# Reading a Helix and a Strand: A Nanobody Against a YlxR Domain

Tyr89 is the only tyrosine the target offers at this site. It sits on a helix whose exposed side also carries Glu77, Asp78, Glu88 and Glu92, and across from it lies a more mixed surface of Val37, Pro39, Arg42 and Leu43. A binder here has to satisfy greasy patches and negative charges at once.

The target was a YlxR domain-containing protein, and the binder was a nanobody of 124 residues, numbered sequentially rather than by an antibody scheme. Every structure and every outcome below was computed, not measured; whether any of these designs binds is unknown.

Target sequence: MNTIKKTPQRTCVICRTVGSKRGLLRVVRTPEGHVQVDPSGRLSGRGAYLCREGRCLNMALKDNKIEHILKVKISPEDRESLKTAIGEYIKEQAVV

Starting nanobody: QVQLVESGGGLVQTGDSLRLSCAASGRTDGTQSLGWFRQAPGKERELVAAITILTGRPYYADFAKGRFTISRDNAKNMLYLRMSSLKPEDTAVYYCAAALRHHKKFLPENFDYWGQGTQVTVSS

Co-folded model of the target and the binder:
Amino acid sequence: MNTIKKTPQRTCVICRTVGSKRGLLRVVRTPEGHVQVDPSGRLSGRGAYLCREGRCLNMALKDNKIEHILKVKISPEDRESLKTAIGEYIKEQAVV
Amino acid sequence: QVQLVESGGGLVQTGDSLRLSCAASGRTDGTQSLGWFRQAPGKERELVAAITILTGRPYYADFAKGRFTISRDNAKNMLYLRMSSLKPEDTAVYYCAAALRHHKKFLPENFDYWGQGTQVTVSS
């Protein structure tokens, strides 16, 4: 007796590539209005998903796309936190 | 909204090993970094080690490299610090801390939640 379970699918808001929920990086607006990365995917709030590749991540930081999808203006503090987290994440992927 | 409780401190001798634990509860999913800090009498609180949640990458103060290991058990919401080759200079109160935002540096002012601390005393 076999049960096959599928990982939920999500779409990158930058390039529209479909991937597993775990294969994309979630950025969330919490009910309190804070915007942050959500590596576990468990935070409450409106989410946007990004490819874990540097191109989409960099475009998300430069583009108003995340603000439009999350329907929020990102505070200066949250913007700096996002830039730092994503920048460090991209650097980690470049290490071979 | 995050509560942190340290345990595992005590009196040990030079050369001994000790493992500190930090139990996190409350709204822990929003945490971006976790860390261990220490404060000896008359000194400023200083970083021992930290870990970022997104990458899982550990960071160590120079005095901790090669002797201390930070690790996290996400399923249990636990943060650990394994300390080996302890020296009298390691005598301090050790604090668990959590940061809600990602910062380039792990300064005490960048951490939002703190435990009450656990004493580690290393005798000669």
């Amino acid at each position: 007796m076999n049960t096959i379970k599928k990982t939920p699918q999500r779409t990158c808001v930058i390039c529209r590539t479909v991937g597993s929920k775990r294969g994309l990086l979630r950025v969330v607006r919490t009910p309190e209005g804070h915007v942050q990365v959500d590596p576990s995917g468990r935070l409450s709030g409106r989410g946007a998903y990004l490819c874990r590749e540097g191109r989409c991540l960099n475009m998300a930081l430069k583009d108003n796309k995340i603000e439009h999808i999350l329907k929020v203006k990102i505070s200066p503090e949250d913007r700096e936190s996002l830039k730092t987290a994503i920048g460090e994440y991209i650097k980690e992927q470049a290490v071979v | 909204q995050v509560q942190l409780v340290e345990s595992g401190g005590g009196l040990v001798q030079t050369g001994d090993s000790l493992r500190l634990s930090c139990a996190a509860s409350g709204r822990t999913d929003g945490t971006q970094s976790l860390g261990w800090f220490r404060q000896a009498p008359g000194k400023e609180r200083e970083l021992v080690a930290a870990i970022t949640i997104l990458t899982g990458r550990p960071y160590y103060a120079d005095f901790a490299k090669g002797r201390f290991t930070i690790s996290r058990d996400n399923a249990k919401n636990m943060l650990y610090l394994r300390m080996s080759s302890l020296k009298p200079e390691d005598t301090a109160v050790y604090y668990c801390a959590a940061a809600l935002r990602h910062h380039k540096k792990f300064l005490p002012e960048n951490f939002d939640y703190w435990g009450q601390g656990t004493q580690v005393t290393v005798s000669s």

In the starting model, CDR1 met the target's strand and loop, CDR2 lay near Tyr89 and Glu92, and CDR3 ran along the helix. Each step below was judged against the template, meaning the best design so far.

## 1. R101Y

Our calculations indicated that R101Y strongly disfavored complex formation with the target, so the template stayed as it was. The binder's Arg101, in CDR3, had formed a salt bridge with the target's Asp78 and packed against Glu77 and Ser81. With tyrosine there, the model no longer settled on a trustworthy pose. A likely reason is charge: tyrosine is neutral and cannot replace arginine's salt bridge.

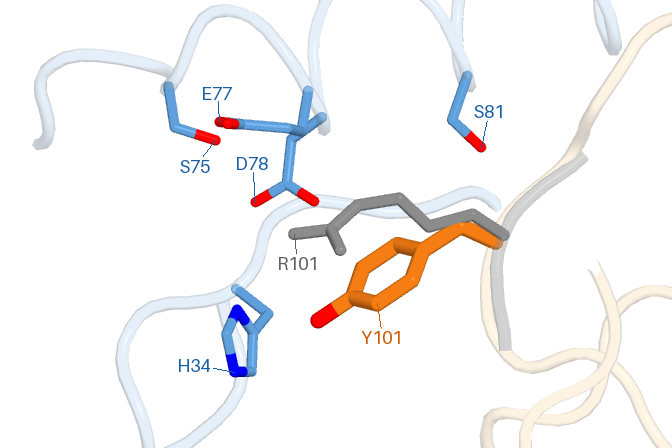
Close-up of R101Y laid onto the earlier design's pose, near the target's Glu77, Asp78 and Ser81, with the old side chain gray, the new one orange and the target blue. These views use one predicted model apiece and draw its polar contacts as dashes; the text follows the consensus of the predictions, so the two can differ.

## 2. L54Y

Modelled in complex with the target, the L54Y variant was seemingly a much weaker binder, and the template was kept. Leu54, in CDR2, had nestled against the target's Pro39, Ala85 and Tyr89. The tyrosine version gave no dependable placement. Size may be the trouble, since tyrosine's ring is a good deal bulkier than leucine's side chain.

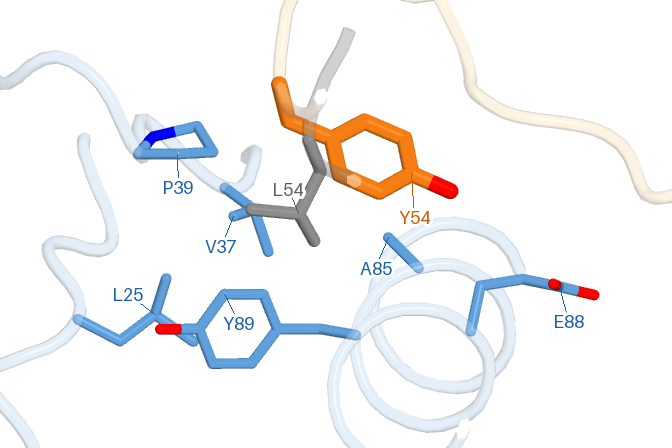
Close-up of L54Y beside the target's Val37, Pro39, Ala85 and Tyr89.

## 3. L54V

Checked in silico, L54V looked like a binder upgrade, and Val54 entered the template. This smaller replacement kept the contacts with the target's Pro39, Ala85 and Tyr89 and added Val37 and Glu88. Elsewhere, the binder's Thr52 gained a hydrogen bond to Glu88, while Gln32 exchanged its bond to the backbone of Val37 for one to Ser81. Valine stays nonpolar, which probably suits this largely greasy patch.

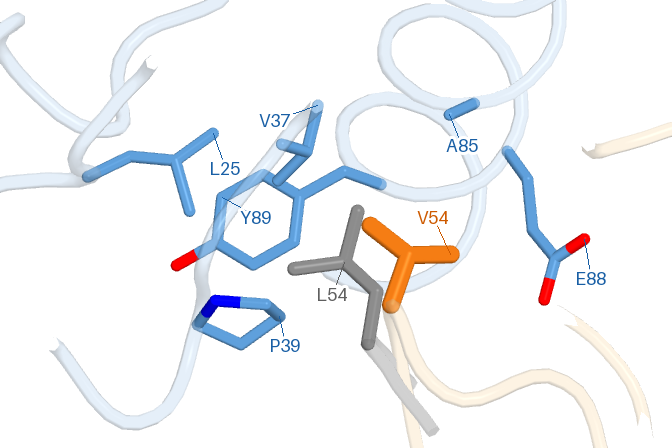
Close-up of L54V beside the target's Val37, Pro39, Ala85, Glu88 and Tyr89.

## 4. R101S

Our calculations indicated that R101S strongly disfavored complex formation with the target, and the template did not change. Arg101 still held its salt bridge to the target's Asp78 in the new template. Serine is short and uncharged, so it presumably could not make up for that loss, and the predicted complex became unreliable.

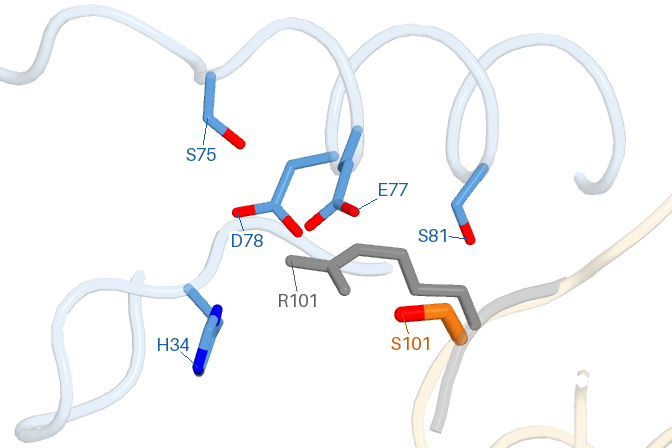
Close-up of R101S near the target's Glu77, Asp78 and Ser81.

## 5. D29L/S33Q/H102N

Modelled in complex with the target, the D29L/S33Q/H102N variant was seemingly a stronger binder, and all three replacements were carried forward. In CDR1, Asp29 had touched only the target's Leu43; Leu29 reached both Arg42 and Leu43. Position 33 had no steady contact before or after. In CDR3, His102 had bonded to Glu88, whereas Asn102 gave that up and used its side chain to hydrogen-bond Ser81. Leucine's nonpolar surface plausibly suits Leu43, but the three changes arrived together and the gain cannot be divided among them.

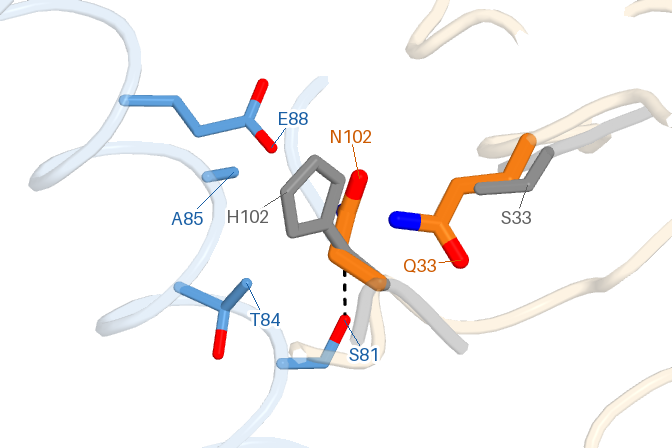
Close-up of H102N and S33Q, with the target's Ser81, Thr84, Ala85 and Glu88.

## 6. G30L

Checked in silico, G30L looked like a wash, and the template kept its glycine. Gly30, in CDR1, had hydrogen-bonded through its backbone to the target's Gln36. Leu30 lost that bond and only grazed Thr30, Gln36 and Leu43, and the binder's Gln32 also let go of Val37's backbone. The contacts alone do not explain why these losses carried no predicted penalty.

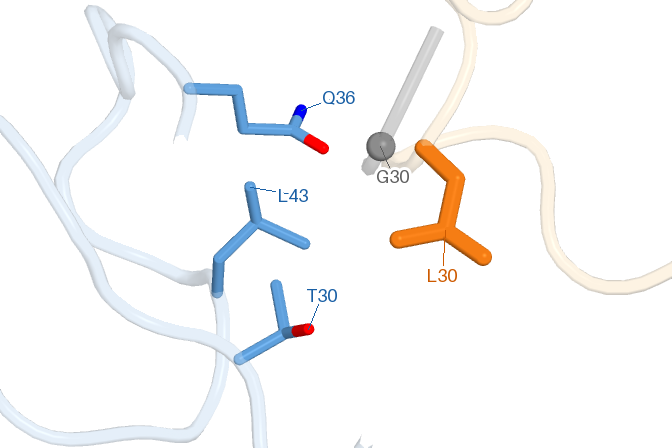
Close-up of G30L near the target's Thr30, Gln36 and Leu43.

## 7. Y59V

Our calculations indicated that Y59V was neutral toward complex formation with the target, so Tyr59 remained in the template. This CDR2 residue had both hydrogen-bonded and packed against the target's Glu88. Valine, with no polar group on its side chain, made no steady contact at all. The inference is that Tyr59's contact with Glu88 contributed little to the prediction.

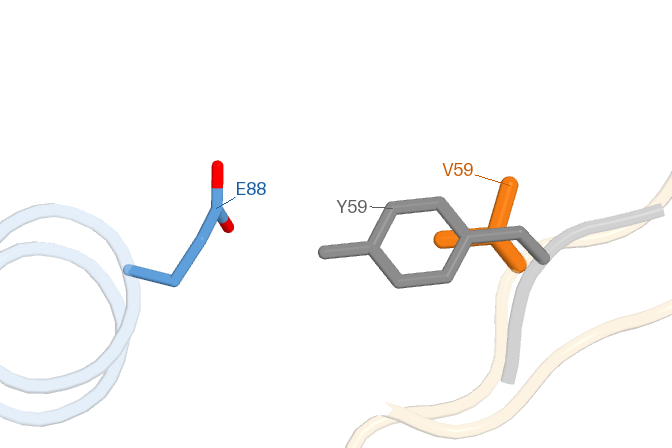
Close-up of Y59V facing the target's Glu88.

## 8. R57P

Modelled in complex with the target, the R57P variant was seemingly a much weaker binder, and the template held. In the template's pose, Arg57 of CDR2 made only light contact with the target's Glu92. Proline actually packed more firmly there, yet Tyr59 lost its hydrogen bond to Glu88. Contact alone therefore misleads; losing a positive charge beside an acidic residue is the likelier cost.

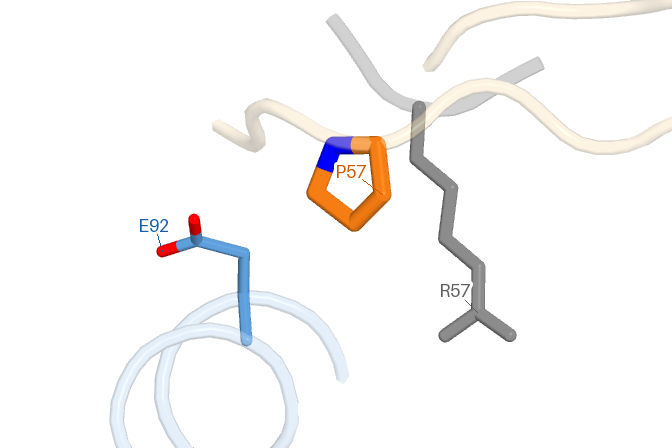
Close-up of R57P beside the target's Glu92.

## 9. N102D

Checked in silico, N102D looked like a severe binder downgrade, and asparagine stayed in the template. Asn102 had bonded to the target's Ser81 through both backbone and side chain, and had packed along Thr84 and Ala85. Aspartate is nearly the same size but negatively charged. Placing it close to the helix's acidic residues, Glu88 among them, probably caused repulsion, and no credible pose emerged.

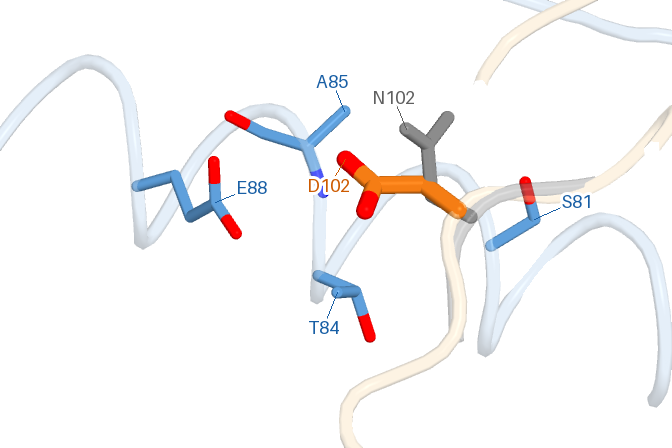
Close-up of N102D laid onto the earlier design's pose, with the target's Ser81, Thr84, Ala85 and Glu88.

## 10. N102M

Our calculations indicated that N102M was neutral toward complex formation with the target, and the template was unchanged. Met102 kept the backbone hydrogen bond to the target's Ser81, lost the side-chain one, and extended its packing to Glu88. In CDR1, Leu29 lost its contacts with Arg42 and Leu43, and Gln32 its bond to Val37's backbone. Methionine's larger nonpolar surface may have offset some of this.

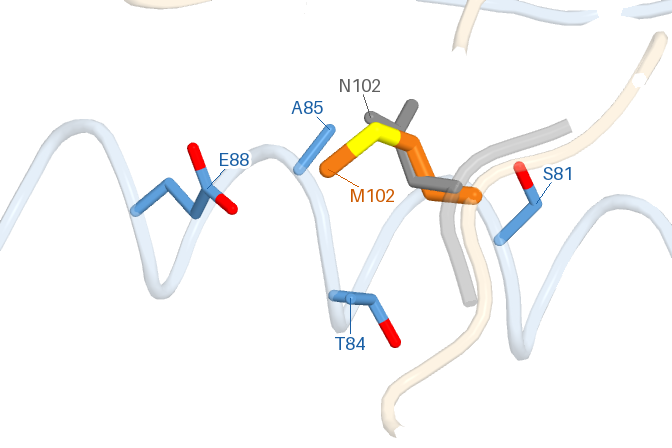
Close-up of N102M along the target's Ser81, Thr84, Ala85 and Glu88.

## 11. R101S

Modelled in complex with the target, the R101S variant, now tried on the newer template, was again seemingly a much weaker binder. The template kept Arg101, with its salt bridge to the target's Asp78 and its packing on Glu77 and Ser81. As before, serine left no convincing pose, which fits a need for positive charge at this spot whatever the changes elsewhere.

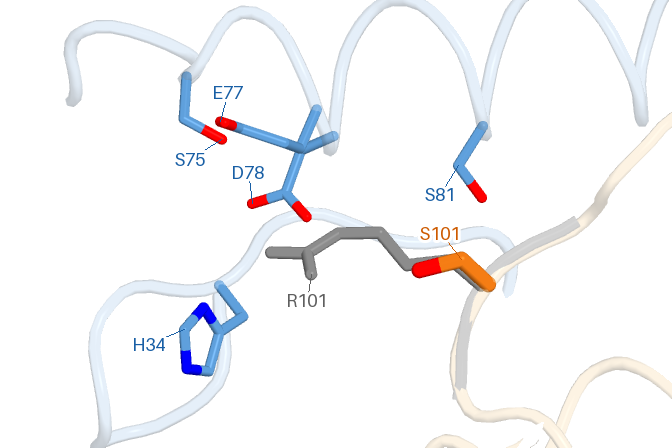
Close-up of R101S laid onto the newer template's pose, near the target's Glu77, Asp78 and Ser81.

## 12. L29S/T55V/Y59H

Checked in silico, L29S/T55V/Y59H looked like a binder downgrade, and none of it was kept. Val55 held the same target neighbors as Thr55: Glu88, Tyr89 and Glu92. Ser29 lost its packing on Arg42 and only skimmed Gln36 and Leu43, while His59 lost the hydrogen bond to Glu88. The small, polar serine may have cost nonpolar contact, but the trio cannot be separated.

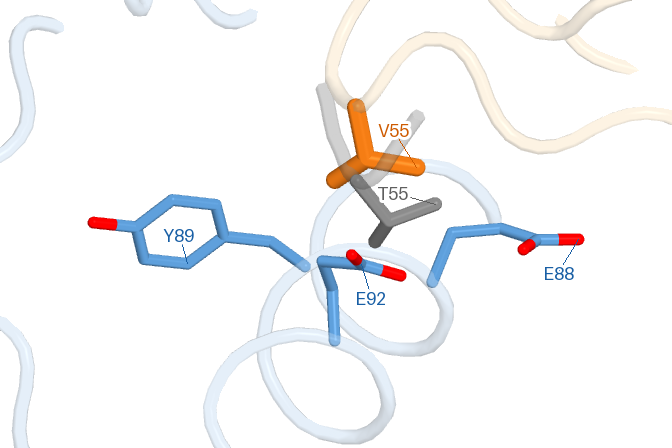
Close-up of T55V among the target's Glu88, Tyr89 and Glu92.

## 13. G30V/Q32F/Y59K

Our calculations indicated that G30V/Q32F/Y59K strongly disfavored complex formation with the target, and the template carried on unaltered. Gln32 had packed on the target's Gln36 and hydrogen-bonded to the backbone of Val37, a bond phenylalanine's side chain cannot make. That may have contributed, but with three replacements at once and no reliable pose, the blame cannot be assigned.

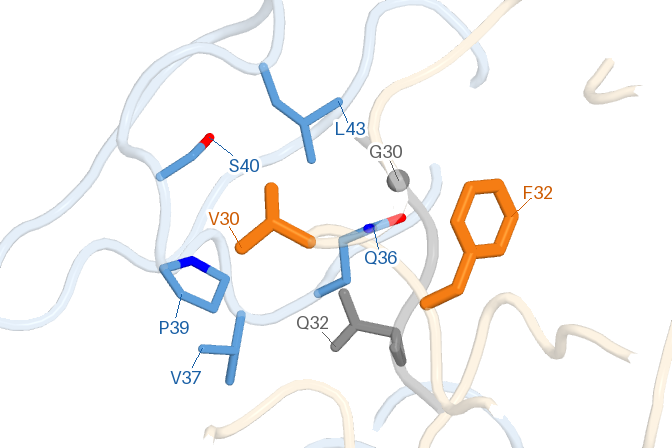
Close-up of G30V and Q32F laid onto the earlier design's pose, near the target's Gln36, Val37, Pro39, Ser40 and Leu43.

## 14. T52D

Modelled in complex with the target, the T52D variant was seemingly a much weaker binder, and Thr52 was retained. This CDR2 threonine touched the target's Glu88 only lightly in the template. Aspartate would bring a negative charge toward a negative residue, so repulsion is the probable reason the predicted complex fell apart.

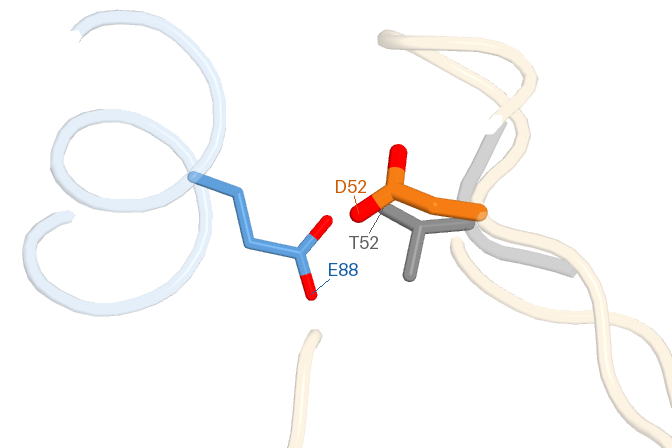
Close-up of T52D laid onto the earlier design's pose, facing the target's Glu88.

## 15. V54R

Checked in silico, V54R looked like a severe binder downgrade, and the template kept Val54. That valine had been packed among the target's Val37, Pro39, Ala85 and Tyr89. Arginine is long and charged, a poor match for a mostly nonpolar patch, and the model found no pose worth trusting.

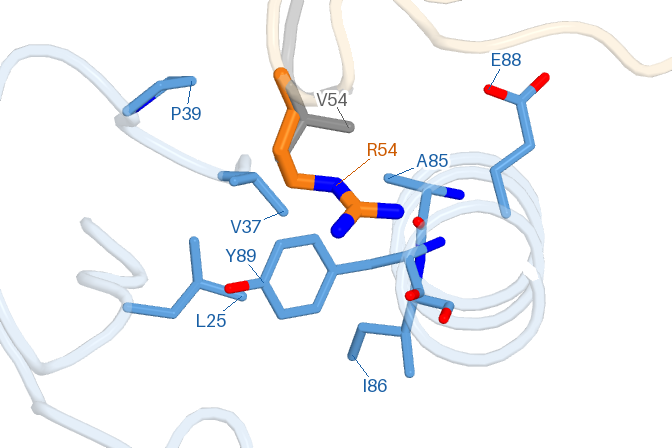
Close-up of V54R laid onto the earlier design's pose, with the target's Val37, Pro39, Ala85 and Tyr89.

## 16. V54L

Our calculations indicated that V54L favored complex formation with the target, and Leu54 replaced Val54 in the template. Leucine packed on the target's Pro39, Ala85 and Tyr89 but gave up Val37, and the binder's Leu29 lost Leu43. The contact list does not explain the gain. Valine had been preferred here earlier, before positions 29, 33 and 102 changed, so the preference seems to depend on its surroundings.

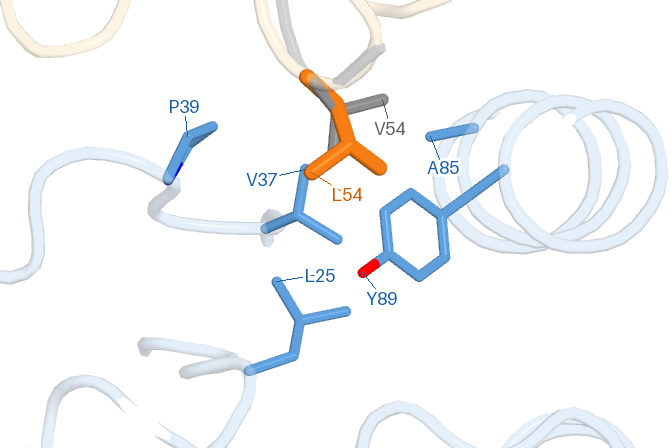
Close-up of V54L beside the target's Val37, Pro39, Ala85 and Tyr89.

## What this target wants from a binder

That last template was the best design overall, predicted to be far better than the start. With Leu54 restored, it differs from the starting nanobody only by D29L/S33Q/H102N.

Final nanobody: QVQLVESGGGLVQTGDSLRLSCAASGRTLGTQQLGWFRQAPGKERELVAAITILTGRPYYADFAKGRFTISRDNAKNMLYLRMSSLKPEDTAVYYCAAALRNHKKFLPENFDYWGQGTQVTVSS

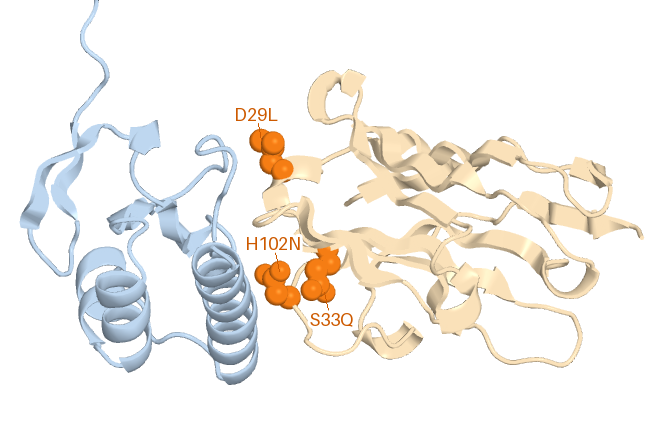
The whole final complex, target pale blue and binder pale orange, with the side chains that differ from the start as orange spheres.

The predictions favor positive charge where the binder meets the acidic helix. Arg101, opposite Asp78, tolerated neither tyrosine nor serine, and Arg57, near Glu92, did not tolerate proline; lysine was never tried at either position. Added negative charge should be avoided at 52 and 102, where aspartate fared badly.

Position 54 wants a medium-sized nonpolar side chain against Pro39, Ala85 and Tyr89. Leucine and valine both served, with their order depending on the rest of the design, while tyrosine and arginine failed in the models.

Position 102 accepted asparagine or methionine about equally, next to Ser81. Leucine at 29 looks helpful near Arg42, though it was only ever tested alongside other changes. Positions 30 and 59 appear more forgiving, since G30L and Y59V were each neutral alone. Gln32 is best left in place, with some doubt, because its only replacement came in a group.